Biochemist: The target is bacterial ribosomal RNA large subunit methyltransferase H: MLKITILKTGKLKKEYEESEKEFLKRLQAFADISVETKKDDDAVARSLDPQTYIIALDIQGKQYSSEELAEIVRDQRDFGKGAITFLIGGPHGFPEDVISKAHLRLSFSKLTFTHQLAYILLLEQLYRSGTILSGKKYHY

The starting design is an 82-residue minibinder: GREEEKRRQRQILQNFMQVLREAMRERRRFAQERIAEARAEGGDSPEAREAVREIRRHYRDLKRIFRRVMRLLEQELAEVDQ

How does it sit?

Structural biologist: Two helices lie against the target. The first runs from the target's loop at L111 to F113 past its E124 and R128. The second covers the target's K13 to R26 stretch and reaches its Y127. All structures and binding effects here are computed, not measured, and may be mistaken.

Biochemist: What comes of N to Q at position 15 with R to L at position 27?

Structural biologist: On the first helix, N15 touches target L111 and hydrogen-bonds to the T112 backbone, while R27 forms a salt bridge with target E124 beside R128. Predicted affinity falls sharply, and no reliable pose emerges. Either swap could disrupt a polar anchor.

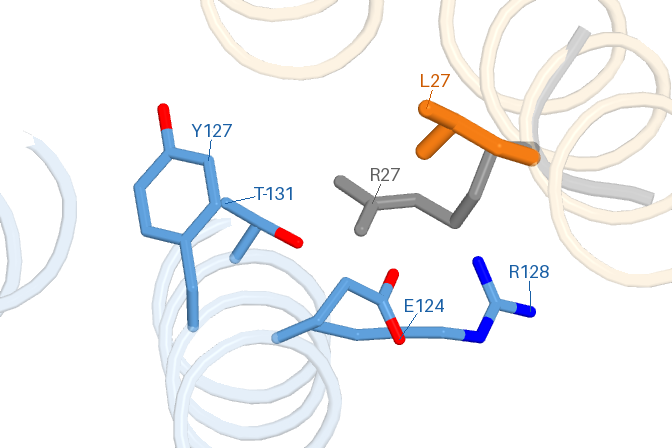
R to L at position 27, overlaid on the earlier pose, with the old side chain gray, the new orange, and target E124 and R128 blue. Throughout, dashed lines are the polar contacts of just the one model drawn; the text goes by what most predictions agree on, which may be fewer bonds.

Biochemist: And R to Q at position 27 alone?

Structural biologist: This removes the charge facing target E124. Computed binding goes far down, leaving the placement uncertain. The starting design seems to depend on arginine's charge or reach.

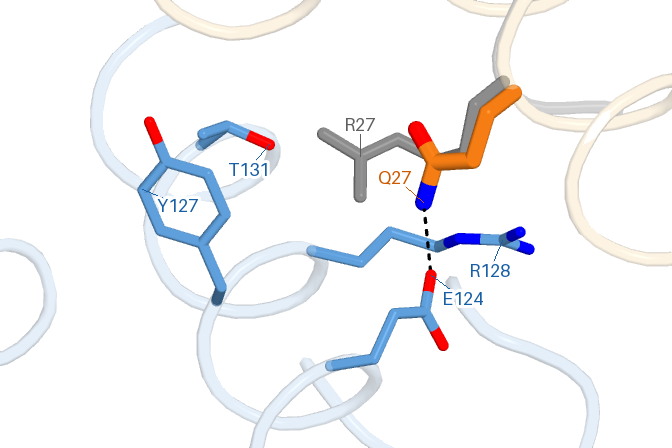
R to Q at position 27, near target E124 and R128.

Biochemist: What about I to Q at position 65?

Structural biologist: I65, on the second helix, rests against target S19, E22 and F23. The swap is predicted to diminish binding. Glutamine loses S19, and binder R64 loses its salt bridge to target E22. A polar amide probably suits the F23 ring less well.

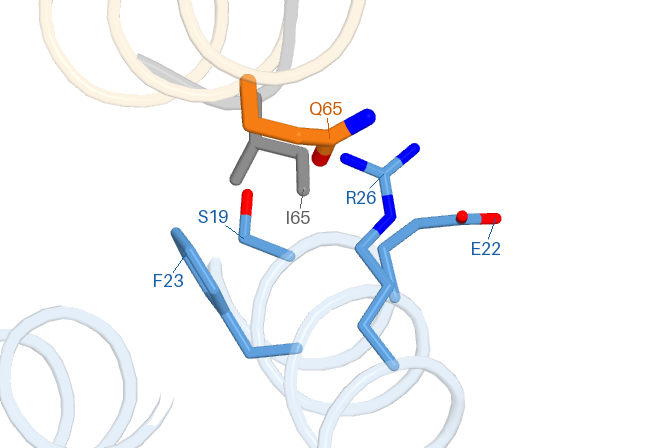
I to Q at position 65, with target S19, E22 and F23.

Biochemist: Suppose R to F at position 27 comes with E to L at position 76?

Structural biologist: R27 pairs with target E124. E76, on the second helix, pairs with target K13 and hydrogen-bonds to Y16. The calculation strongly disfavors this trial and gives no dependable pose, plausibly because both salt bridges are forfeited.

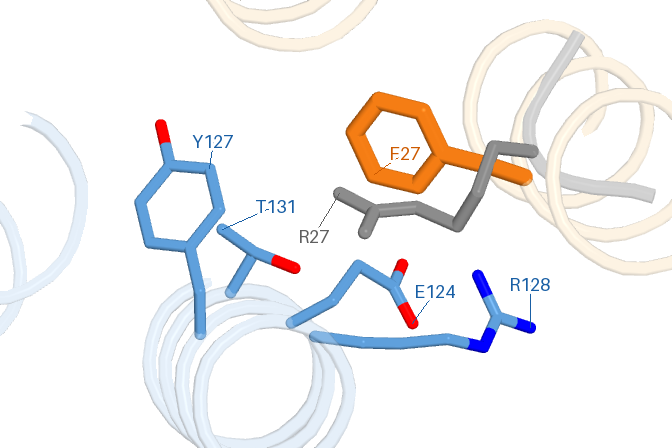
R to F at position 27, overlaid on the earlier pose beside target E124 and R128.

Biochemist: How about R to Y at position 27 with R to Q at position 34?

Structural biologist: Besides the bridge to target E124, this alters a first-helix contact with target G135. Predicted affinity falls steeply. The binder cannot be placed with confidence, and the swaps' effects cannot be separated.

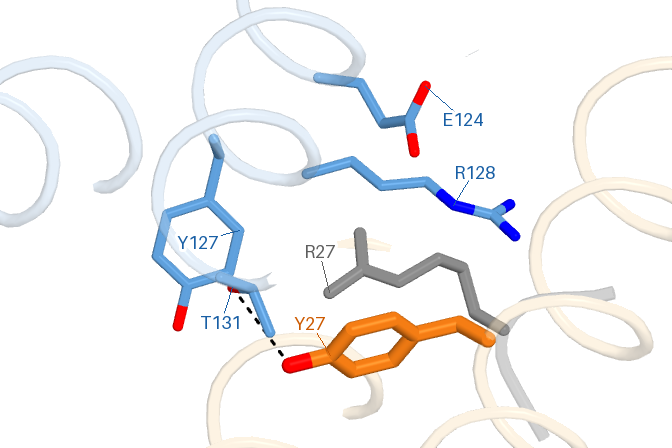
R to Y at position 27, near target E124, Y127 and R128.

Biochemist: What does H to D at position 58 do?

Structural biologist: H58, on the second helix, hydrogen-bonds to target Y127 and touches T131. Computed binding holds about level, so the start remains the best design so far. Aspartate loses T131 but keeps the hydrogen bond, which may be enough.

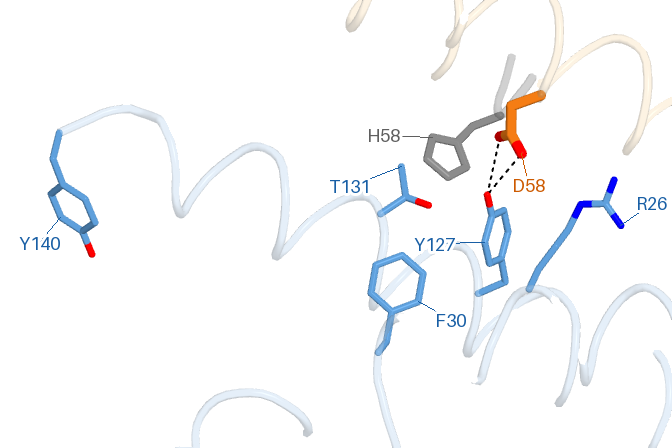
H to D at position 58, with target Y127 and T131.

Biochemist: And L to I at position 62 with L to M at position 73?

Structural biologist: On the second helix, L62 meets target F23, E124 and Y127, and L73 meets target L117. The pair is predicted to boost binding and is carried forward. Isoleucine gives up E124, while methionine adds target Y16. Its flexible chain may fill that space better, though neither swap is tested alone.

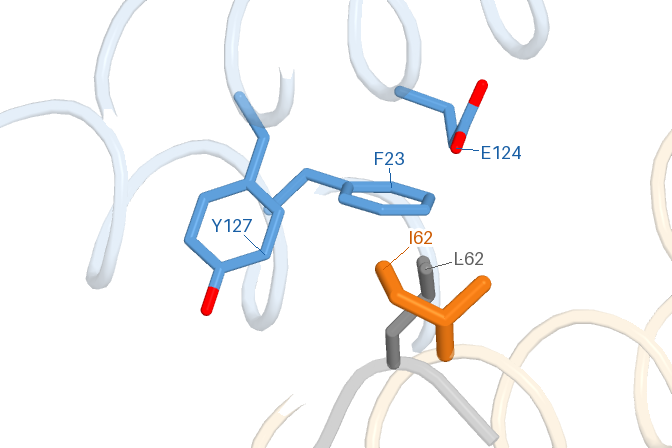
L to I at position 62, among target F23, E124 and Y127.

Biochemist: On that background, what about E to S at position 26 with H to D at position 58?

Structural biologist: Binder E26, on the first helix, forms a salt bridge with target R128, and H58 bonds to target Y127. Predicted affinity rises, and both swaps stay. Serine hydrogen-bonds to R128, aspartate bonds to and leans on Y127, and binder F30 and R34 gain target T131. Aspartate was neutral earlier, so serine or the combination may be responsible.

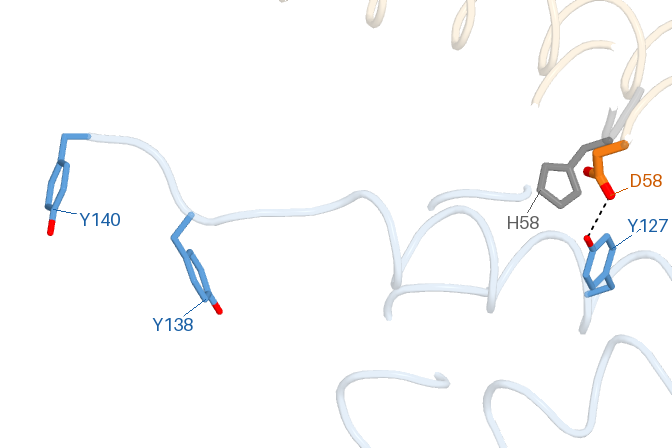
H to D at position 58, with target Y127, Y138 and Y140.

Biochemist: What happens with F to H at position 30 and R to E at position 68?

Structural biologist: Binder F30 lies over target R128, T131 and I132. R68, on the second helix, bridges to target E18 and E22. Computed binding goes down. Histidine retains only I132, and glutamate merely grazes target S19. Lost packing and repulsion between acids are both plausible causes.

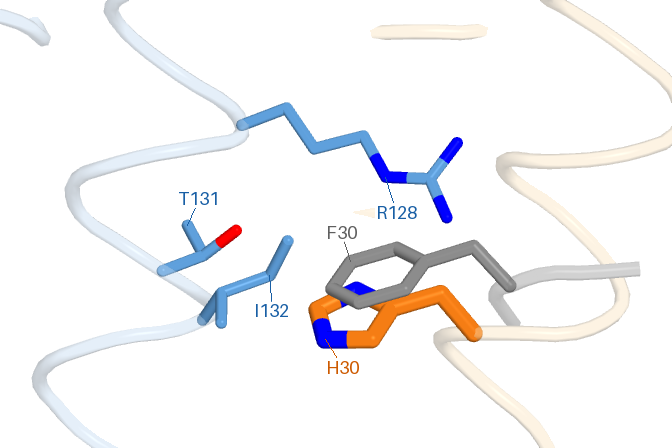
F to H at position 30, against target R128, T131 and I132.

Biochemist: And S to D at position 26 with R to H at position 27?

Structural biologist: S26 bonds to target R128, while R27 pairs with target E124 and lies along Y127 and R128. This variant is predicted to bind more weakly. Aspartate hardly reaches R128, and histidine keeps just a hydrogen bond to E124, suggesting a looser hold on this helix.

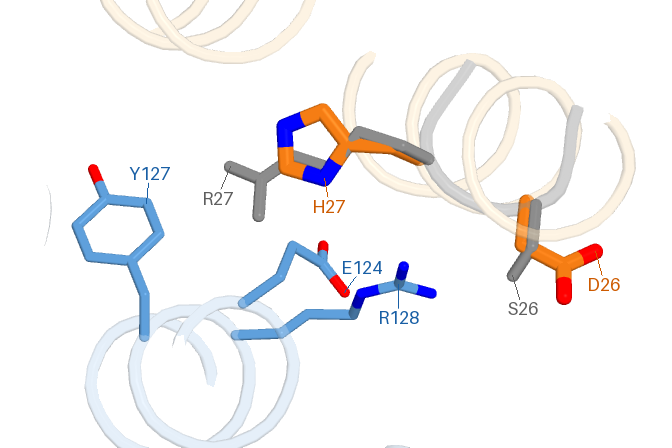
S to D at position 26 and R to H at position 27, near target E124 and R128.

Biochemist: How does N to T at position 15 fare with E to N at position 76?

Structural biologist: N15 bonds to the target's T112 backbone, and E76 to its K13 and Y16. Predicted affinity falls a long way. Threonine still touches target L111 and asparagine still bonds to Y16, but the backbone bond and salt bridge vanish, which likely explains the drop.

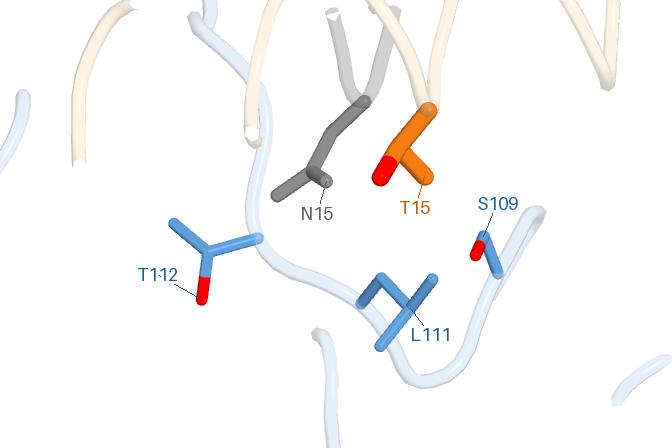
N to T at position 15, beside target S109, L111 and T112.

Biochemist: What about V to H at position 19 with I to T at position 65?

Structural biologist: Binder V19 contacts target S109 and F113, and I65 covers target S19, E22 and F23. The pair is heavily disfavored by the calculation, with no trustworthy pose. Making a nonpolar contact on each helix more polar probably undermines packing.

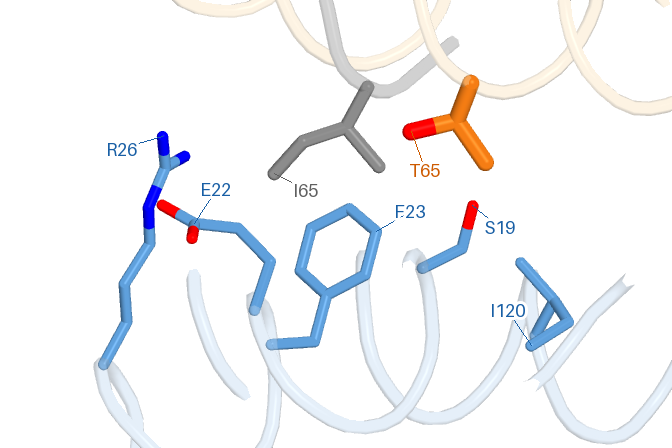
I to T at position 65, with target S19, E22 and F23.

Biochemist: And L to I at position 72?

Structural biologist: L72, on the second helix, sits against target E15 and Y16. Computed binding is essentially unchanged, and leucine stays. Isoleucine reaches the same residues, so branching seems unimportant here.

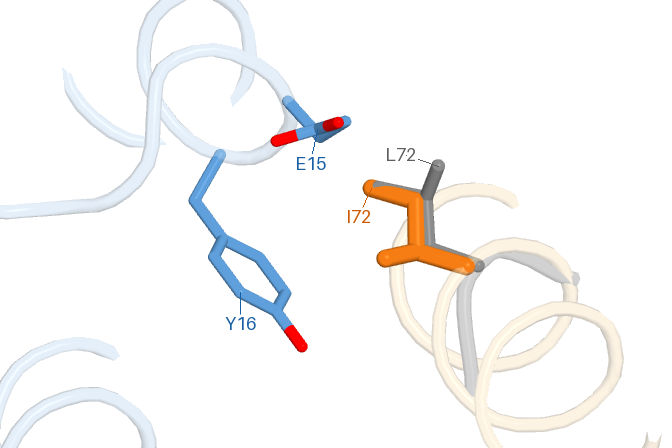
L to I at position 72, against target E15 and Y16.

Biochemist: What follows from I to Y at position 65 with E to Q at position 76?

Structural biologist: I65 nestles by target F23, and E76 pairs with target K13. Computed binding goes down sharply, and the pose is unresolved. Tyrosine may be too bulky, and glutamine cannot form the salt bridge.

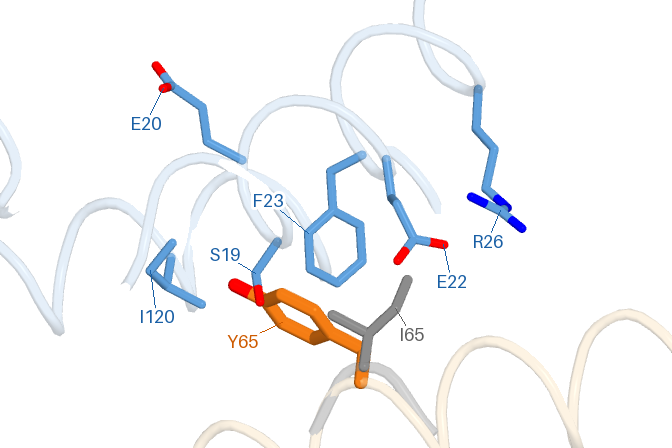
I to Y at position 65, overlaid on the earlier pose near target S19, E22 and F23.

Biochemist: What about F to S at position 16?

Structural biologist: Binder F16, on the first helix, presses against target F113, L117 and L121. Predicted affinity rises greatly, making this the best design so far. Serine hydrogen-bonds to the target's T114 backbone, binder I12 gains T114, and binder V19 gains target L111 and L117. Removing the ring may let the helix settle closer.

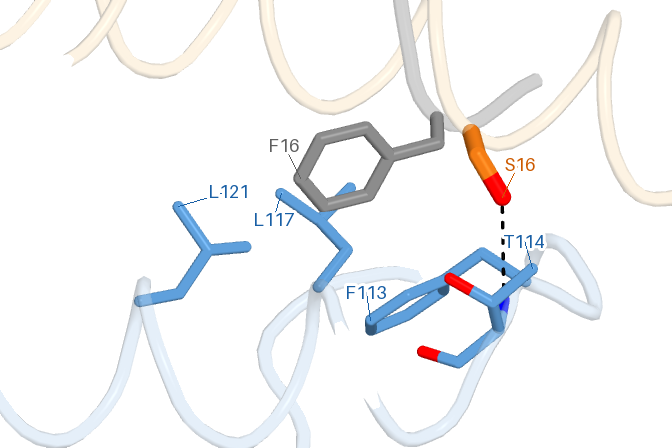
F to S at position 16, among target F113, T114, L117 and L121.

Biochemist: With that serine in place, what does R to Y at position 27 do?

Structural biologist: R27 still bridges to target E124, close to the like-charged R128. Computed binding stays about the same, and arginine is retained. Tyrosine lies against both residues, perhaps trading the bridge for packing and less repulsion. Its earlier trial had a different background and also changed position 34, and either could explain the contrast.

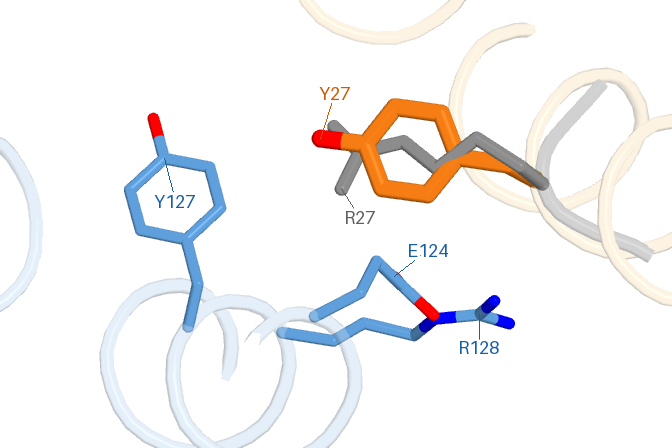
R to Y at position 27, with target E124, Y127 and R128.

Biochemist: And R to Y at position 64 with V to T at position 69?

Structural biologist: On the second helix, R64 pairs with target E22 near R26, and V69 touches target Y16. The calculation is indifferent, so neither swap is kept. Tyrosine finds no lasting partner, and threonine only brushes the target, suggesting these contacts are secondary.

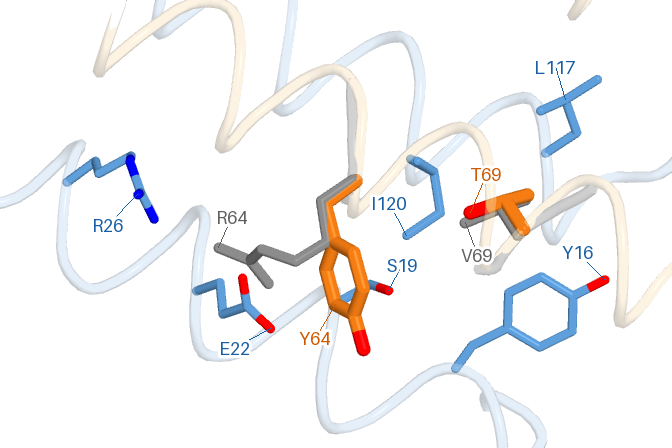
R to Y at position 64 and V to T at position 69, near target Y16, E22 and R26.

Biochemist: How about I to V at position 12?

Structural biologist: I12 meets the target's loop at T112, F113 and T114. Predicted affinity holds steady, and isoleucine remains. The shorter valine loses only T112, apparently a dispensable contact.

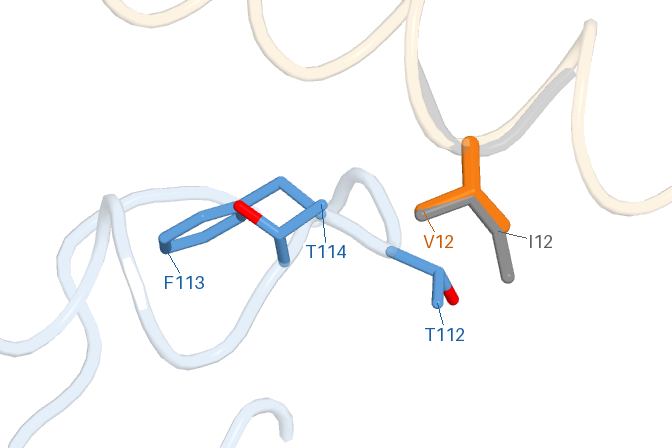
I to V at position 12, beside target T112, F113 and T114.

Biochemist: What comes of L to F at position 20 with E to L at position 76?

Structural biologist: L20, on the first helix, touches target L117, and E76 bonds to target K13 and Y16. Together the swaps are predicted to diminish binding. Phenylalanine adds target L121, but leucine simply rests against K13. The lost polar bonds may outweigh any added packing.

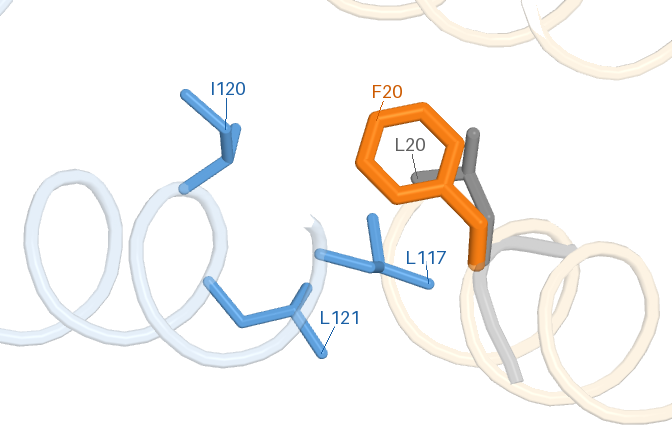
L to F at position 20, near target L117, I120 and L121.

Biochemist: Which design ranks highest overall?

Structural biologist: The one carrying S16, S26, D58, I62 and M73, which is predicted to bind far more tightly than the start: GREEEKRRQRQILQNSMQVLREAMRSRRRFAQERIAEARAEGGDSPEAREAVREIRRDYRDIKRIFRRVMRLMEQELAEVDQ

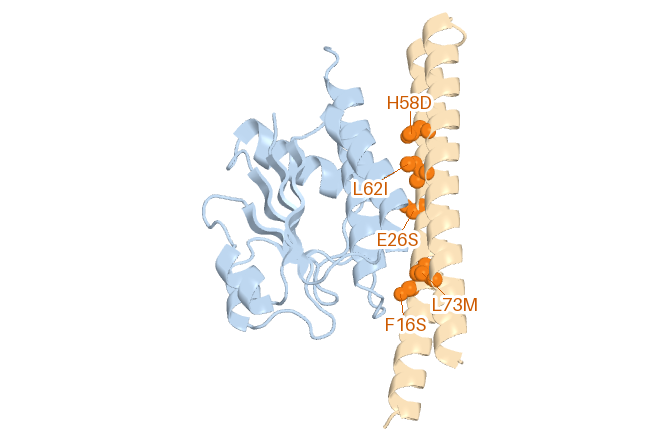
The whole final complex, with the target pale blue, the binder pale orange, and side chains that differ from the start as orange spheres.

Biochemist: So what does this target want from a binder?

Structural biologist: At the target's L111 to T114 loop, the predictions favor backbone hydrogen bonds from binder N15 and a small S16, flanked by nonpolar residues at positions 12 and 19. Serine over phenylalanine at position 16 is the clearest single gain.

Around target E124 to I132, they favor binder S26, an aromatic F30 and a large residue at position 27: arginine, or tyrosine in the final background. Histidine or aspartate at position 58 can bond to target Y127.

Along the second helix, they favor nonpolar side chains at positions 62, 65, 72 and 73, a positive R68 facing target E18 and E22, and a negative E76 facing target K13. Every trial replacing E76 lowers computed binding, though each includes another swap, and the evidence for positions 15, 19, 26, 30, 62, 68 and 73 is likewise paired.

Positions 12, 64, 69 and 72 tolerate the swaps tried. The predictions argue against a bulky ring at position 16, a shorter side chain at 27, a polar one at 65, and giving up the charge pairs at 68 and 76.